# Designing an antibody against a Pseudomonas Ig domain

The binder covers a patch of strands and loops on a bacterial Ig domain-containing protein from Pseudomonas. This surface mixes valines, glycines and small polar residues with aromatic side chains, a glutamate and a lysine.

Target sequence: MTKENEPTQALPPQIQAPAANTTVPSPVTISGLVPLEGATVTVEDSTGKLGVAVAIGHNWSLTVVMTPGAHHISAYVSFPVVSGSTERKFVVK

Starting antibody Fv: VH: EVQLVESGGGLVQPGGSLRLSCAASGFTFSYYIMNWVRQAPGKGLEWVSYIRPDGSATYYADSVKGRFTISRDNAKNSLYLQMNSLRAEDTAVYYCAREGVVVKGTQRGNAFDYWGQGTLVTVSS VL: DIVMTQSPLSLPVTPGEPASISCRSSQSLLQLNGANVLDWYLQKPGQSPQLLIYLASNRASGVPDRFSGSGSGTDFTLKISRVEAEDVGVYYCMQSWGKTTFGQGTRLEIK

Structure prediction before any mutation:
């Protein structure tokens, strides 16, 4: 029979802050949008998990203390479903 | 019911290799960060590695980096740890642990909410 | 790496009496949204660890109300209001930011 339907997959979050390749102070507010309202977003860097945030509507925000230097983070929806990740690079002063 | 069952432990000589497996059931495996944690005889817990739910990123303790490789097969609900260049200090019970999002009101965090029974790895001449 | 330091490392207790275990982290575990991301685990003799407390103060499912967690920032405490024989084992605090680290463990024993 047919098929036709692709597997359901949550859309990844967008990262709005910090803006790409900018320098920001610690603590850093990492924020953006998620298509799935109220989703939980997990944020990681090269060391592992930085934290989780719950979206209010579509908006999510996580404020973390980060060491000075270059950072490469990724964010993905982790609850109630799982998405692919979105990346962001910035510098912490 | 959530179950995690490790296998593949045994006796191996220093410099040898071993592959551990963890079979998961009772939950949507692809939604969870999975960890390996080890415990040397009579000692405390030591985190070894974790892998992102989709397998796209892996993280390691400094003591095993370059020698151990964590992987997962979400179609088979299985987690793996390939251990190469084994040393006497790698002798331990190895646990797989599910890491889930924990919730209190608007606060979120992560916790290891389910653990397997462990599998013993002995590295000895 | 964040170092987790527990005290005491050995805790003999008479059944029915309270017990208190301290955990100190080398860096704050308090997120700016007010969450303290610190967990407690119990490993009973011959068993794998089990989650007791998450987010510093919240009991996991099935954990008796005689267990409570408190603290903020770098100083955390696990209390058992009345120790029972089934509470024997090793208690670990844990943080999972960056590289996960555990405290050394506190062995609770009935004396």
């Amino acid at each position: 029979m047919t098929k036709e339907n692709e597997p359901t997959q949550a859309l990844p979050p967008q990262i709005q802050a910090p803006a790409a390749n900018t320098t920001v102070p610690s603590p850093v507010t990492i924020s953006g949008l998620v298509p799935l309202e109220g989703a939980t977003v997990t944020v990681e860097d090269s060391t592992g998990k930085l934290g989780v945030a719950v979206a209010i509507g579509h908006n999510w925000s996580l404020t973390v203390v980060m060491t000075p230097g270059a950072h490469h983070i990724s964010a993905y929806v982790s609850f109630p479903v799982v998405s692919g990740s979105t990346e962001r690079k910035f510098v912490v002063k | 019911e959530v179950q995690l069952v490790e296998s593949g432990g045994g006796l191996v000589q220093p410099g040898g290799s071993l592959r551990l497996s963890c079979a998961a059931s009772g939950f949507t495996f692809s939604y969870y960060i999975m960890n390996w944690v080890r415990q040397a005889p009579g000692k405390g817990l030591e985190w070894v590695s974790y892998i992102r739910p989709d397998g796209s990123a892996t993280y390691y303790a400094d003591s095993v980096k370059g020698r151990f490789t964590i992987s997962r097969d979400n179609a088979k609900n299985s987690l793996y740890l390939q251990m190469n260049s084994l040393r006497a200090e790698d002798t331990a019970v190895y646990y797989c642990a599910r890491e889930g999002v924990v919730v209190k009101g608007t606060q979120r965090g992560n916790a290891f909410d389910y653990w397997g029974q462990g599998t013993l790895v002995t590295v000895s001449s | 790496d964040i170092v987790m330091t527990q005290s005491p490392l050995s805790l003999p207790v008479t059944p029915g009496e309270p017990a208190s275990i301290s955990c100190r982290s080398s860096q704050s575990l308090l997120q700016l949204n007010g969450a303290n991301v610190l967990d407690w685990y119990l490993q009973k003799p011959g068993q794998s660890p089990q989650l007791l407390i998450y987010l510093a103060s919240n009991r996991a499912s099935g954990v008796p109300d005689r267990f409570s967690g408190s603290g903020s920032g770098t100083d955390f405490t696990l209390k058992i209001s009345r120790v029972e024989a089934e509470d024997v084992g090793v208690y670990y605090c844990m943080q999972s930011w960056g590289k996960t680290t555990f405290g050394q463990g506190t062995r609770l024993e009935i004396k």

Binder residues carry H: or L: for the heavy or light chain, and target residues have no prefix. Numbering is sequential along each chain. Every structure here, and every gain, loss or tie in binding, is computed rather than measured. Each design is compared with the parent sequence, the best one up to that point.

## 1. L:W97H

Judge L:W97H, in CDR-L3: does predicted binding drop?

Result: Yes, it is predicted to drop. Tryptophan rests against K49, L50 and G51, whereas histidine engages only G51, adding a backbone hydrogen bond there. L:S96 gains a hydrogen bond to K49, but L:G98 loses its backbone bond to K49, H:Y59 its bond to D45, and H:Y50 its packing on G48. These scattered losses may outweigh the gains.

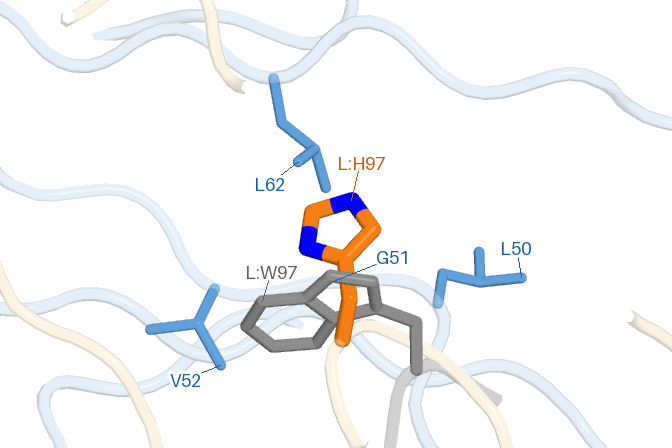
L:W97H near L50, G51, V52 and L62, with the parent overlaid on the new pose (old side chain gray, new orange, target residues blue). The close-ups each come from a single predicted structure, whose polar contacts are dashed; only those that persist from model to model count as bonds in the text.

## 2. H:R108F and H:G109W

Claim: pairing H:R108F with H:G109W in CDR-H3 improves predicted binding. Agree or disagree?

Result: Disagree; modelled binding is far worse. In the parent, H:R108 lies against V52 and V54, and H:G109 has no stable contact. The variant cannot be placed reliably. Adjacent bulky rings may crowd or reshape the loop, but neither substitution can be blamed alone.

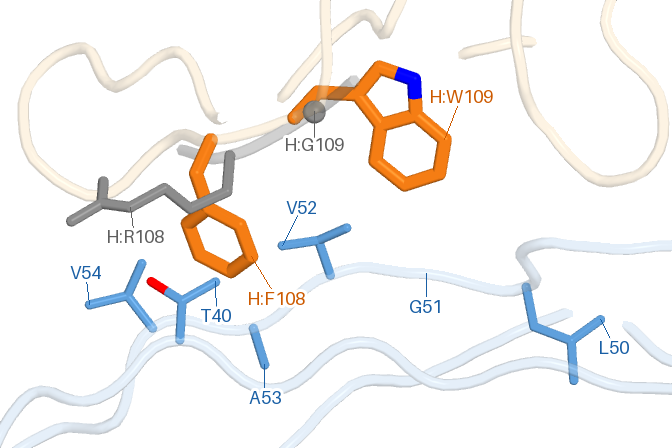
H:R108F and H:G109W with T40 and the stretch from L50 to V54.

## 3. H:Y50K

Might H:Y50K, in CDR-H2, be expected to weaken binding?

Result: Yes, much poorer binding is expected. Tyrosine hydrogen-bonds to E44 and the K49 backbone while resting on G48. Lysine might seem a natural partner for E44, yet no dependable binding arrangement emerges. A flexible chain probably cannot replace a rigid ring with a positioned hydroxyl.

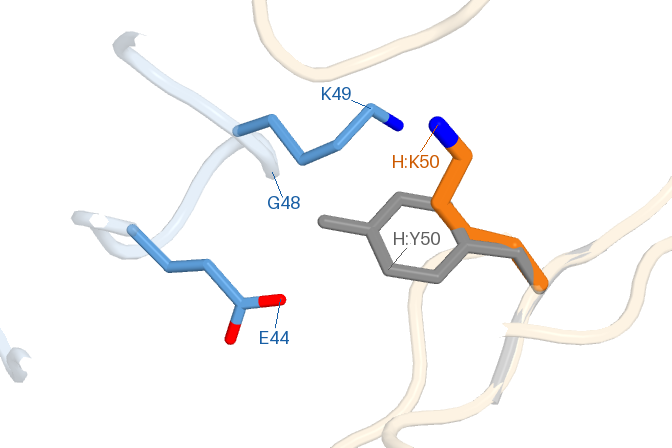
H:Y50K overlaid on the parent's pose, beside E44, G48 and K49.

## 4. H:Y50R

Is it correct to say that H:Y50R outperforms the parent sequence in predicted binding?

Result: No, it is predicted to underperform badly. Arginine offers a flat, hydrogen-bonding tip in place of the tyrosine that meets E44, G48 and K49, but the complex is again uncertain. Its shape, or its positive charge near K49, may be unsuitable.

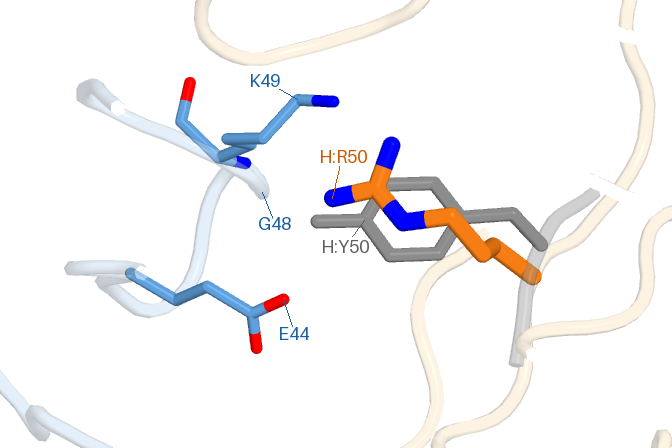
H:Y50R with E44, G48 and K49.

## 5. H:R52S

Suppose you are considering ordering the CDR-H2 variant H:R52S. Should it bind better or worse than the parent sequence?

Result: Worse; predicted binding falls sharply. Arginine forms a salt bridge with E44, hydrogen-bonds to S74 and S85, and lies against Y76. The serine design has no trustworthy pose, plausibly because serine lacks both the charge and the reach.

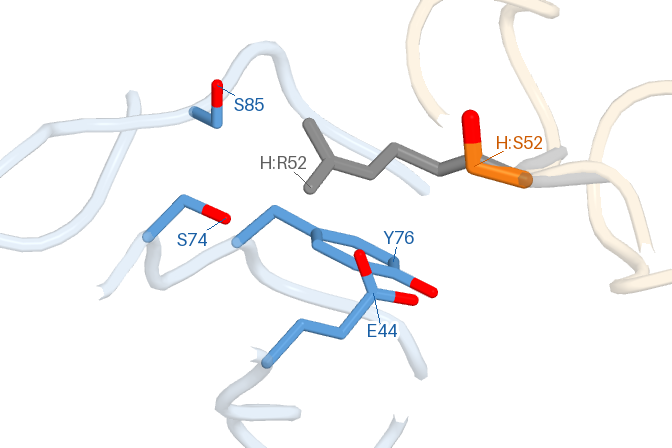
H:R52S overlaid on the parent's pose, with E44, S74, Y76 and S85.

## 6. H:Y59V

Judge H:Y59V, in CDR-H2: does modelled binding fall?

Result: No, it is predicted to climb. Tyrosine hydrogen-bonds to E44 and the D45 backbone and covers E44, S46, T47 and G48. Valine keeps only G48, and L:W97 loses contact with L50. These losses do not explain the gain, though a compact side chain may fit more easily beside this target loop. H:Y59V is carried forward.

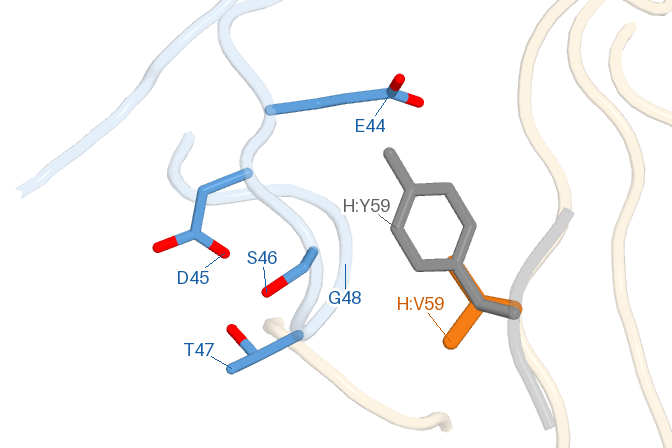
H:Y59V beside target residues E44 through G48.

## 7. H:N110D

Claim: H:N110D, in CDR-H3, should bind better than the parent sequence. Agree or disagree?

Result: Disagree; it is predicted to bind far worse. In this parent, asparagine only grazes K49 and V52. Aspartate could in principle pair with K49, but the design finds no convincing placement. One possibility is that the added charge conflicts with H:E99, the lysine's salt-bridge partner.

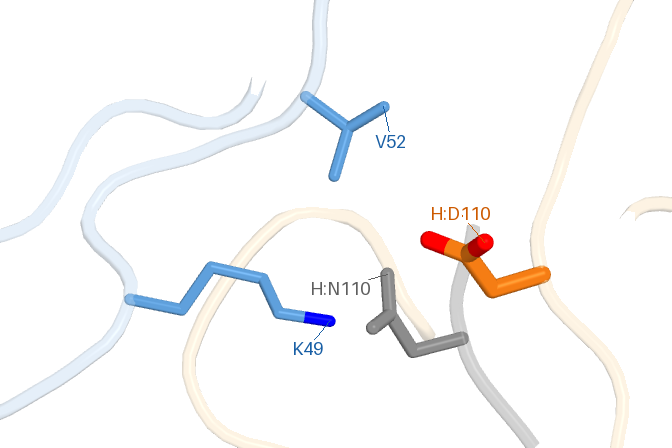
H:N110D with K49 and V52.

## 8. L:L32S

Might the CDR-L1 variant L:L32S be expected to bind more poorly?

Result: No, better binding is expected. Leucine simply rests against T63. Serine keeps that contact and adds a hydrogen bond to the T63 backbone, suggesting that a small hydroxyl suits this strand. L:L32S joins the parent sequence.

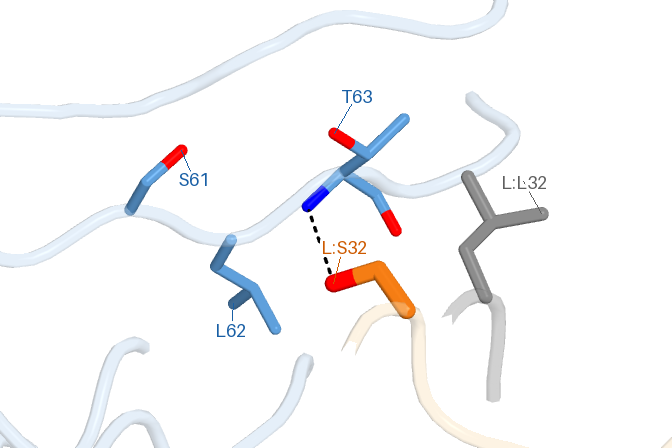
L:L32S beside S61, L62 and T63.

## 9. H:Y50D and H:N110F

Is it fair to say that H:Y50D with H:N110F beats the parent sequence in predicted binding?

Result: No, it is predicted to fall far short. Aspartate holds none of the tyrosine's contacts with E44, G48 and K49. Phenylalanine lies against T42 and K49, where asparagine only skimmed K49 and V52. Elsewhere, H:V59 shifts from G48 to T47, H:I33 loses K49, and H:V101 loses T40. Removing tyrosine is a likely cause, but the effects are not separated.

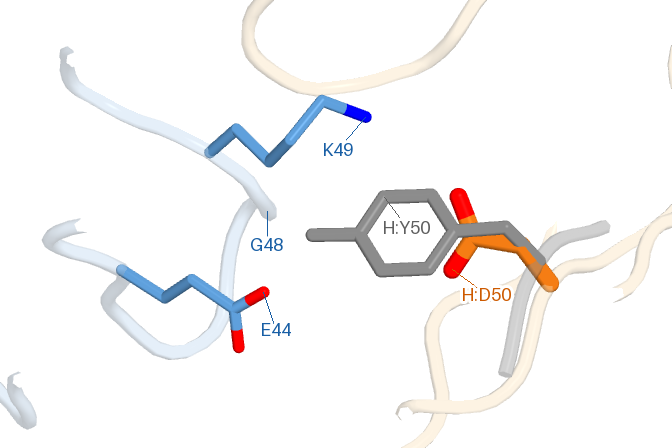
H:Y50D with E44, G48 and K49.

## 10. H:Y50E and H:P53I

Before ordering a design with H:Y50E and H:P53I in CDR-H2, would you expect better or worse binding?

Result: Worse; computed binding drops steeply. The parent's tyrosine engages E44, G48 and K49, and its proline touches Y76. The variant's position is unresolved. Glutamate may repel E44, and replacing proline may loosen the loop.

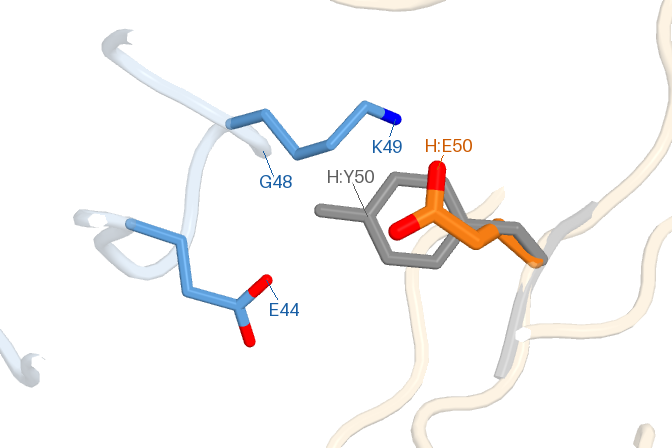
H:Y50E overlaid on the parent's pose, near E44, G48 and K49.

## 11. H:T106F

Judge H:T106F, in CDR-H3: does predicted binding decline?

Result: No, the prediction holds about steady. Threonine brushes V54, while phenylalanine settles against I56. The new hydrophobic contact brings no evident advantage, so threonine stays.

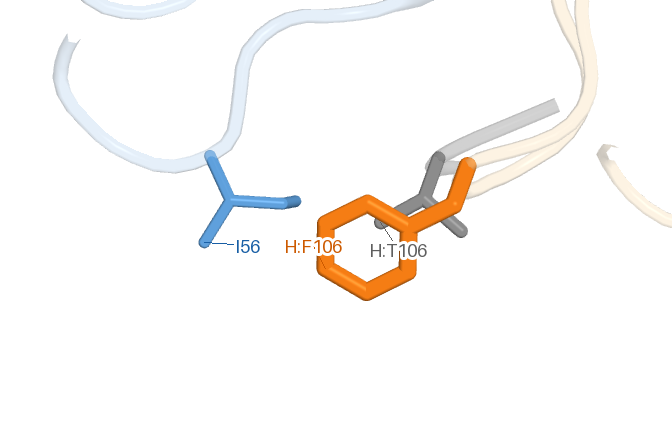
H:T106F beside I56.

## 12. L:S96L

Claim: L:S96L, in CDR-L3, improves modelled binding. Agree or disagree?

Result: Disagree; predicted binding is about equal. Serine's backbone hydrogen bond to K49 gives way to leucine packing against the same residue. The exchange may roughly balance, and it is not kept.

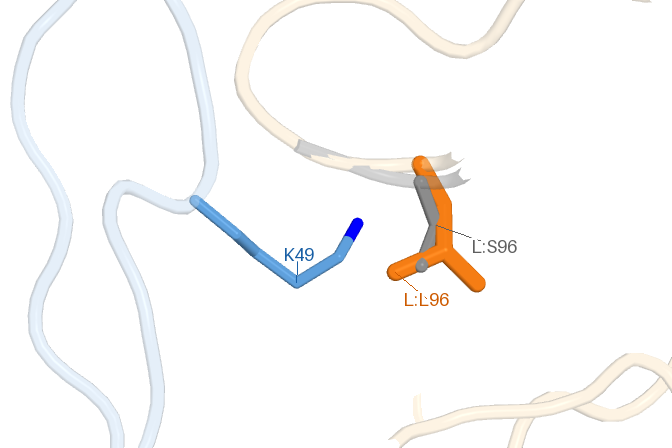
L:S96L beside K49.

## 13. H:R52L and H:D54Q

Might H:R52L with H:D54Q, both in CDR-H2, be expected to bind more poorly?

Result: Yes, far poorer binding is expected. Leucine cannot reproduce arginine's polar bonds to E44, S74 and S85, while H:D54 has only a marginal contact with G84 to lose. No reliable complex emerges. Given design 5, losing arginine is a plausible cause, although H:D54Q may contribute.

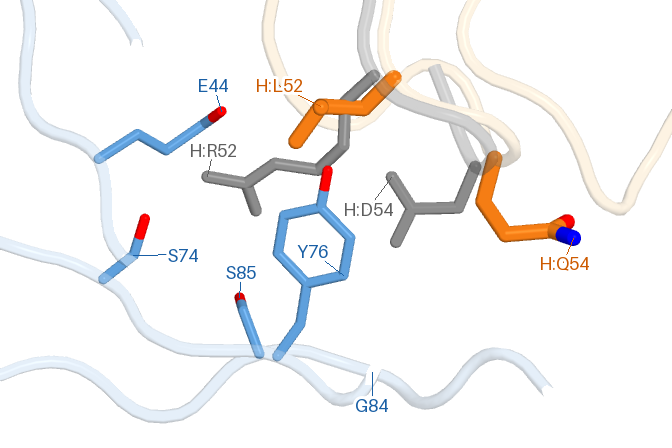
H:R52L and H:D54Q overlaid on the parent's pose, with E44, S74, Y76, G84 and S85.

## 14. L:W97N

Is it correct that L:W97N outperforms the parent sequence in computed binding?

Result: No, the two are predicted to be on par. In this parent, tryptophan packs only against G51, and asparagine lightly touches K49, L50 and G51. The large ring seems dispensable here, so size alone is unlikely to explain histidine's result in the earlier parent. Tryptophan stays.

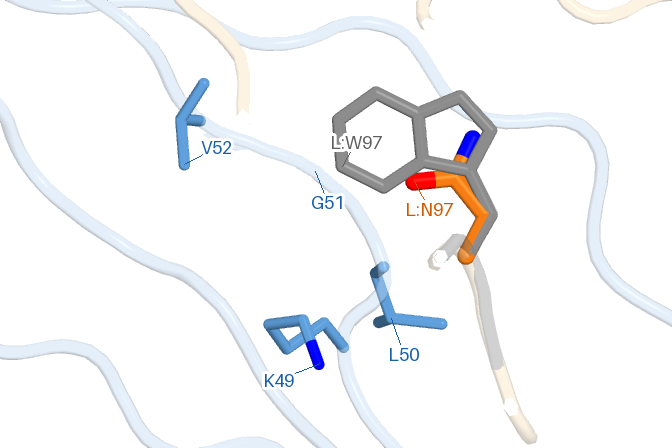
L:W97N with K49, L50, G51 and V52.

## 15. L:Q31F

You are weighing an order for L:Q31F, in CDR-L1. Should it bind better or worse than the parent sequence?

Result: Worse; predicted binding drops. Glutamine skims V52 and L62, and phenylalanine only grazes L50. Such faint contacts do not explain the decline.

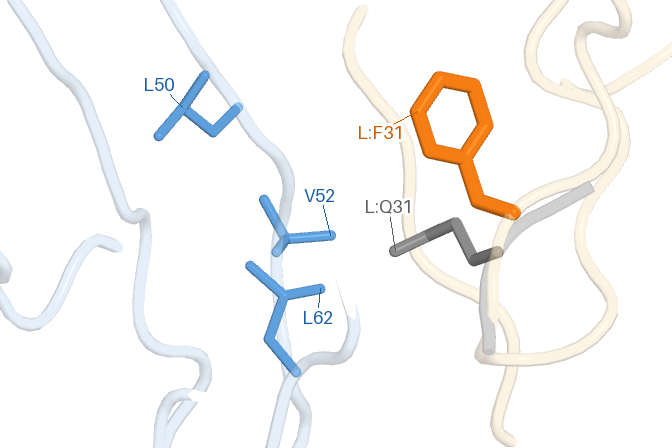
L:Q31F with L50, V52 and L62.

## 16. H:I33T and H:R108A

Judge H:I33T in CDR-H1 together with H:R108A in CDR-H3: does predicted binding drop?

Result: No, it is predicted to rise. Isoleucine's packing on K49 becomes a light threonine contact with Y76. Arginine, which here hydrogen-bonds to T40 and lies against T40 and V54, gives way to alanine on V52. L:W97 also loses its G51 contact. Smaller side chains may let the loops settle more comfortably, but neither substitution earns separate credit. Both are kept.

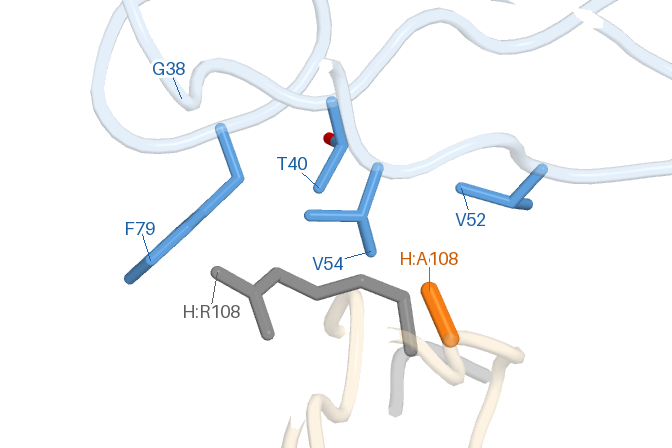
H:R108A with G38, T40, V52, V54 and F79.

## The best design and what the target favors

The best design combines H:I33T, H:Y59V, H:R108A and L:L32S. It is predicted to bind far better than the start, with a confidently modelled interface.

Final sequence: VH: EVQLVESGGGLVQPGGSLRLSCAASGFTFSYYTMNWVRQAPGKGLEWVSYIRPDGSATVYADSVKGRFTISRDNAKNSLYLQMNSLRAEDTAVYYCAREGVVVKGTQAGNAFDYWGQGTLVTVSS VL: DIVMTQSPLSLPVTPGEPASISCRSSQSLLQSNGANVLDWYLQKPGQSPQLLIYLASNRASGVPDRFSGSGSGTDFTLKISRVEAEDVGVYYCMQSWGKTTFGQGTRLEIK

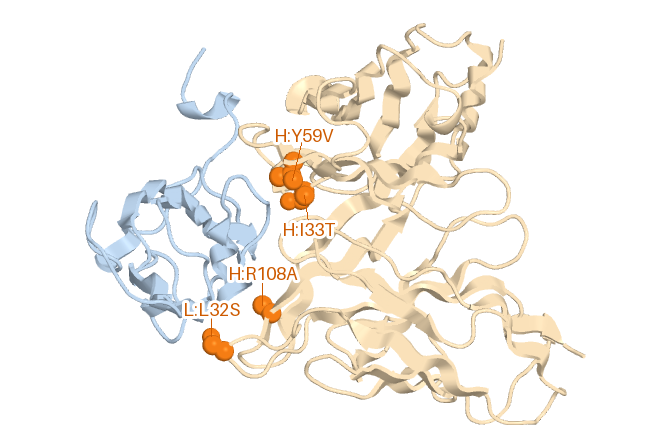
The final complex, with the target pale blue, the binder pale orange and side chains that differ from the start as orange spheres.

The predictions favor an interface centered on E44 and K49. Tyrosine at H:50 links both, and arginine at H:52 pairs with E44 while reaching S74, Y76 and S85. K49 also makes a salt bridge with H:E99 and a backbone hydrogen bond with L:G98, though neither binder position is varied. Around this center, H:Y31 meets V82, H:P53 meets Y76 and V82, and H:V101 covers T40, S78 and F79.

At several other positions the predictions favor smaller side chains: valine at H:59, a hydrogen-bonding serine at L:32, and threonine at H:33 together with alanine at H:108. They argue against either charge at H:50, removing arginine from H:52, aspartate at H:110, paired aromatics at H:108 and H:109, histidine at L:97 and phenylalanine at L:31.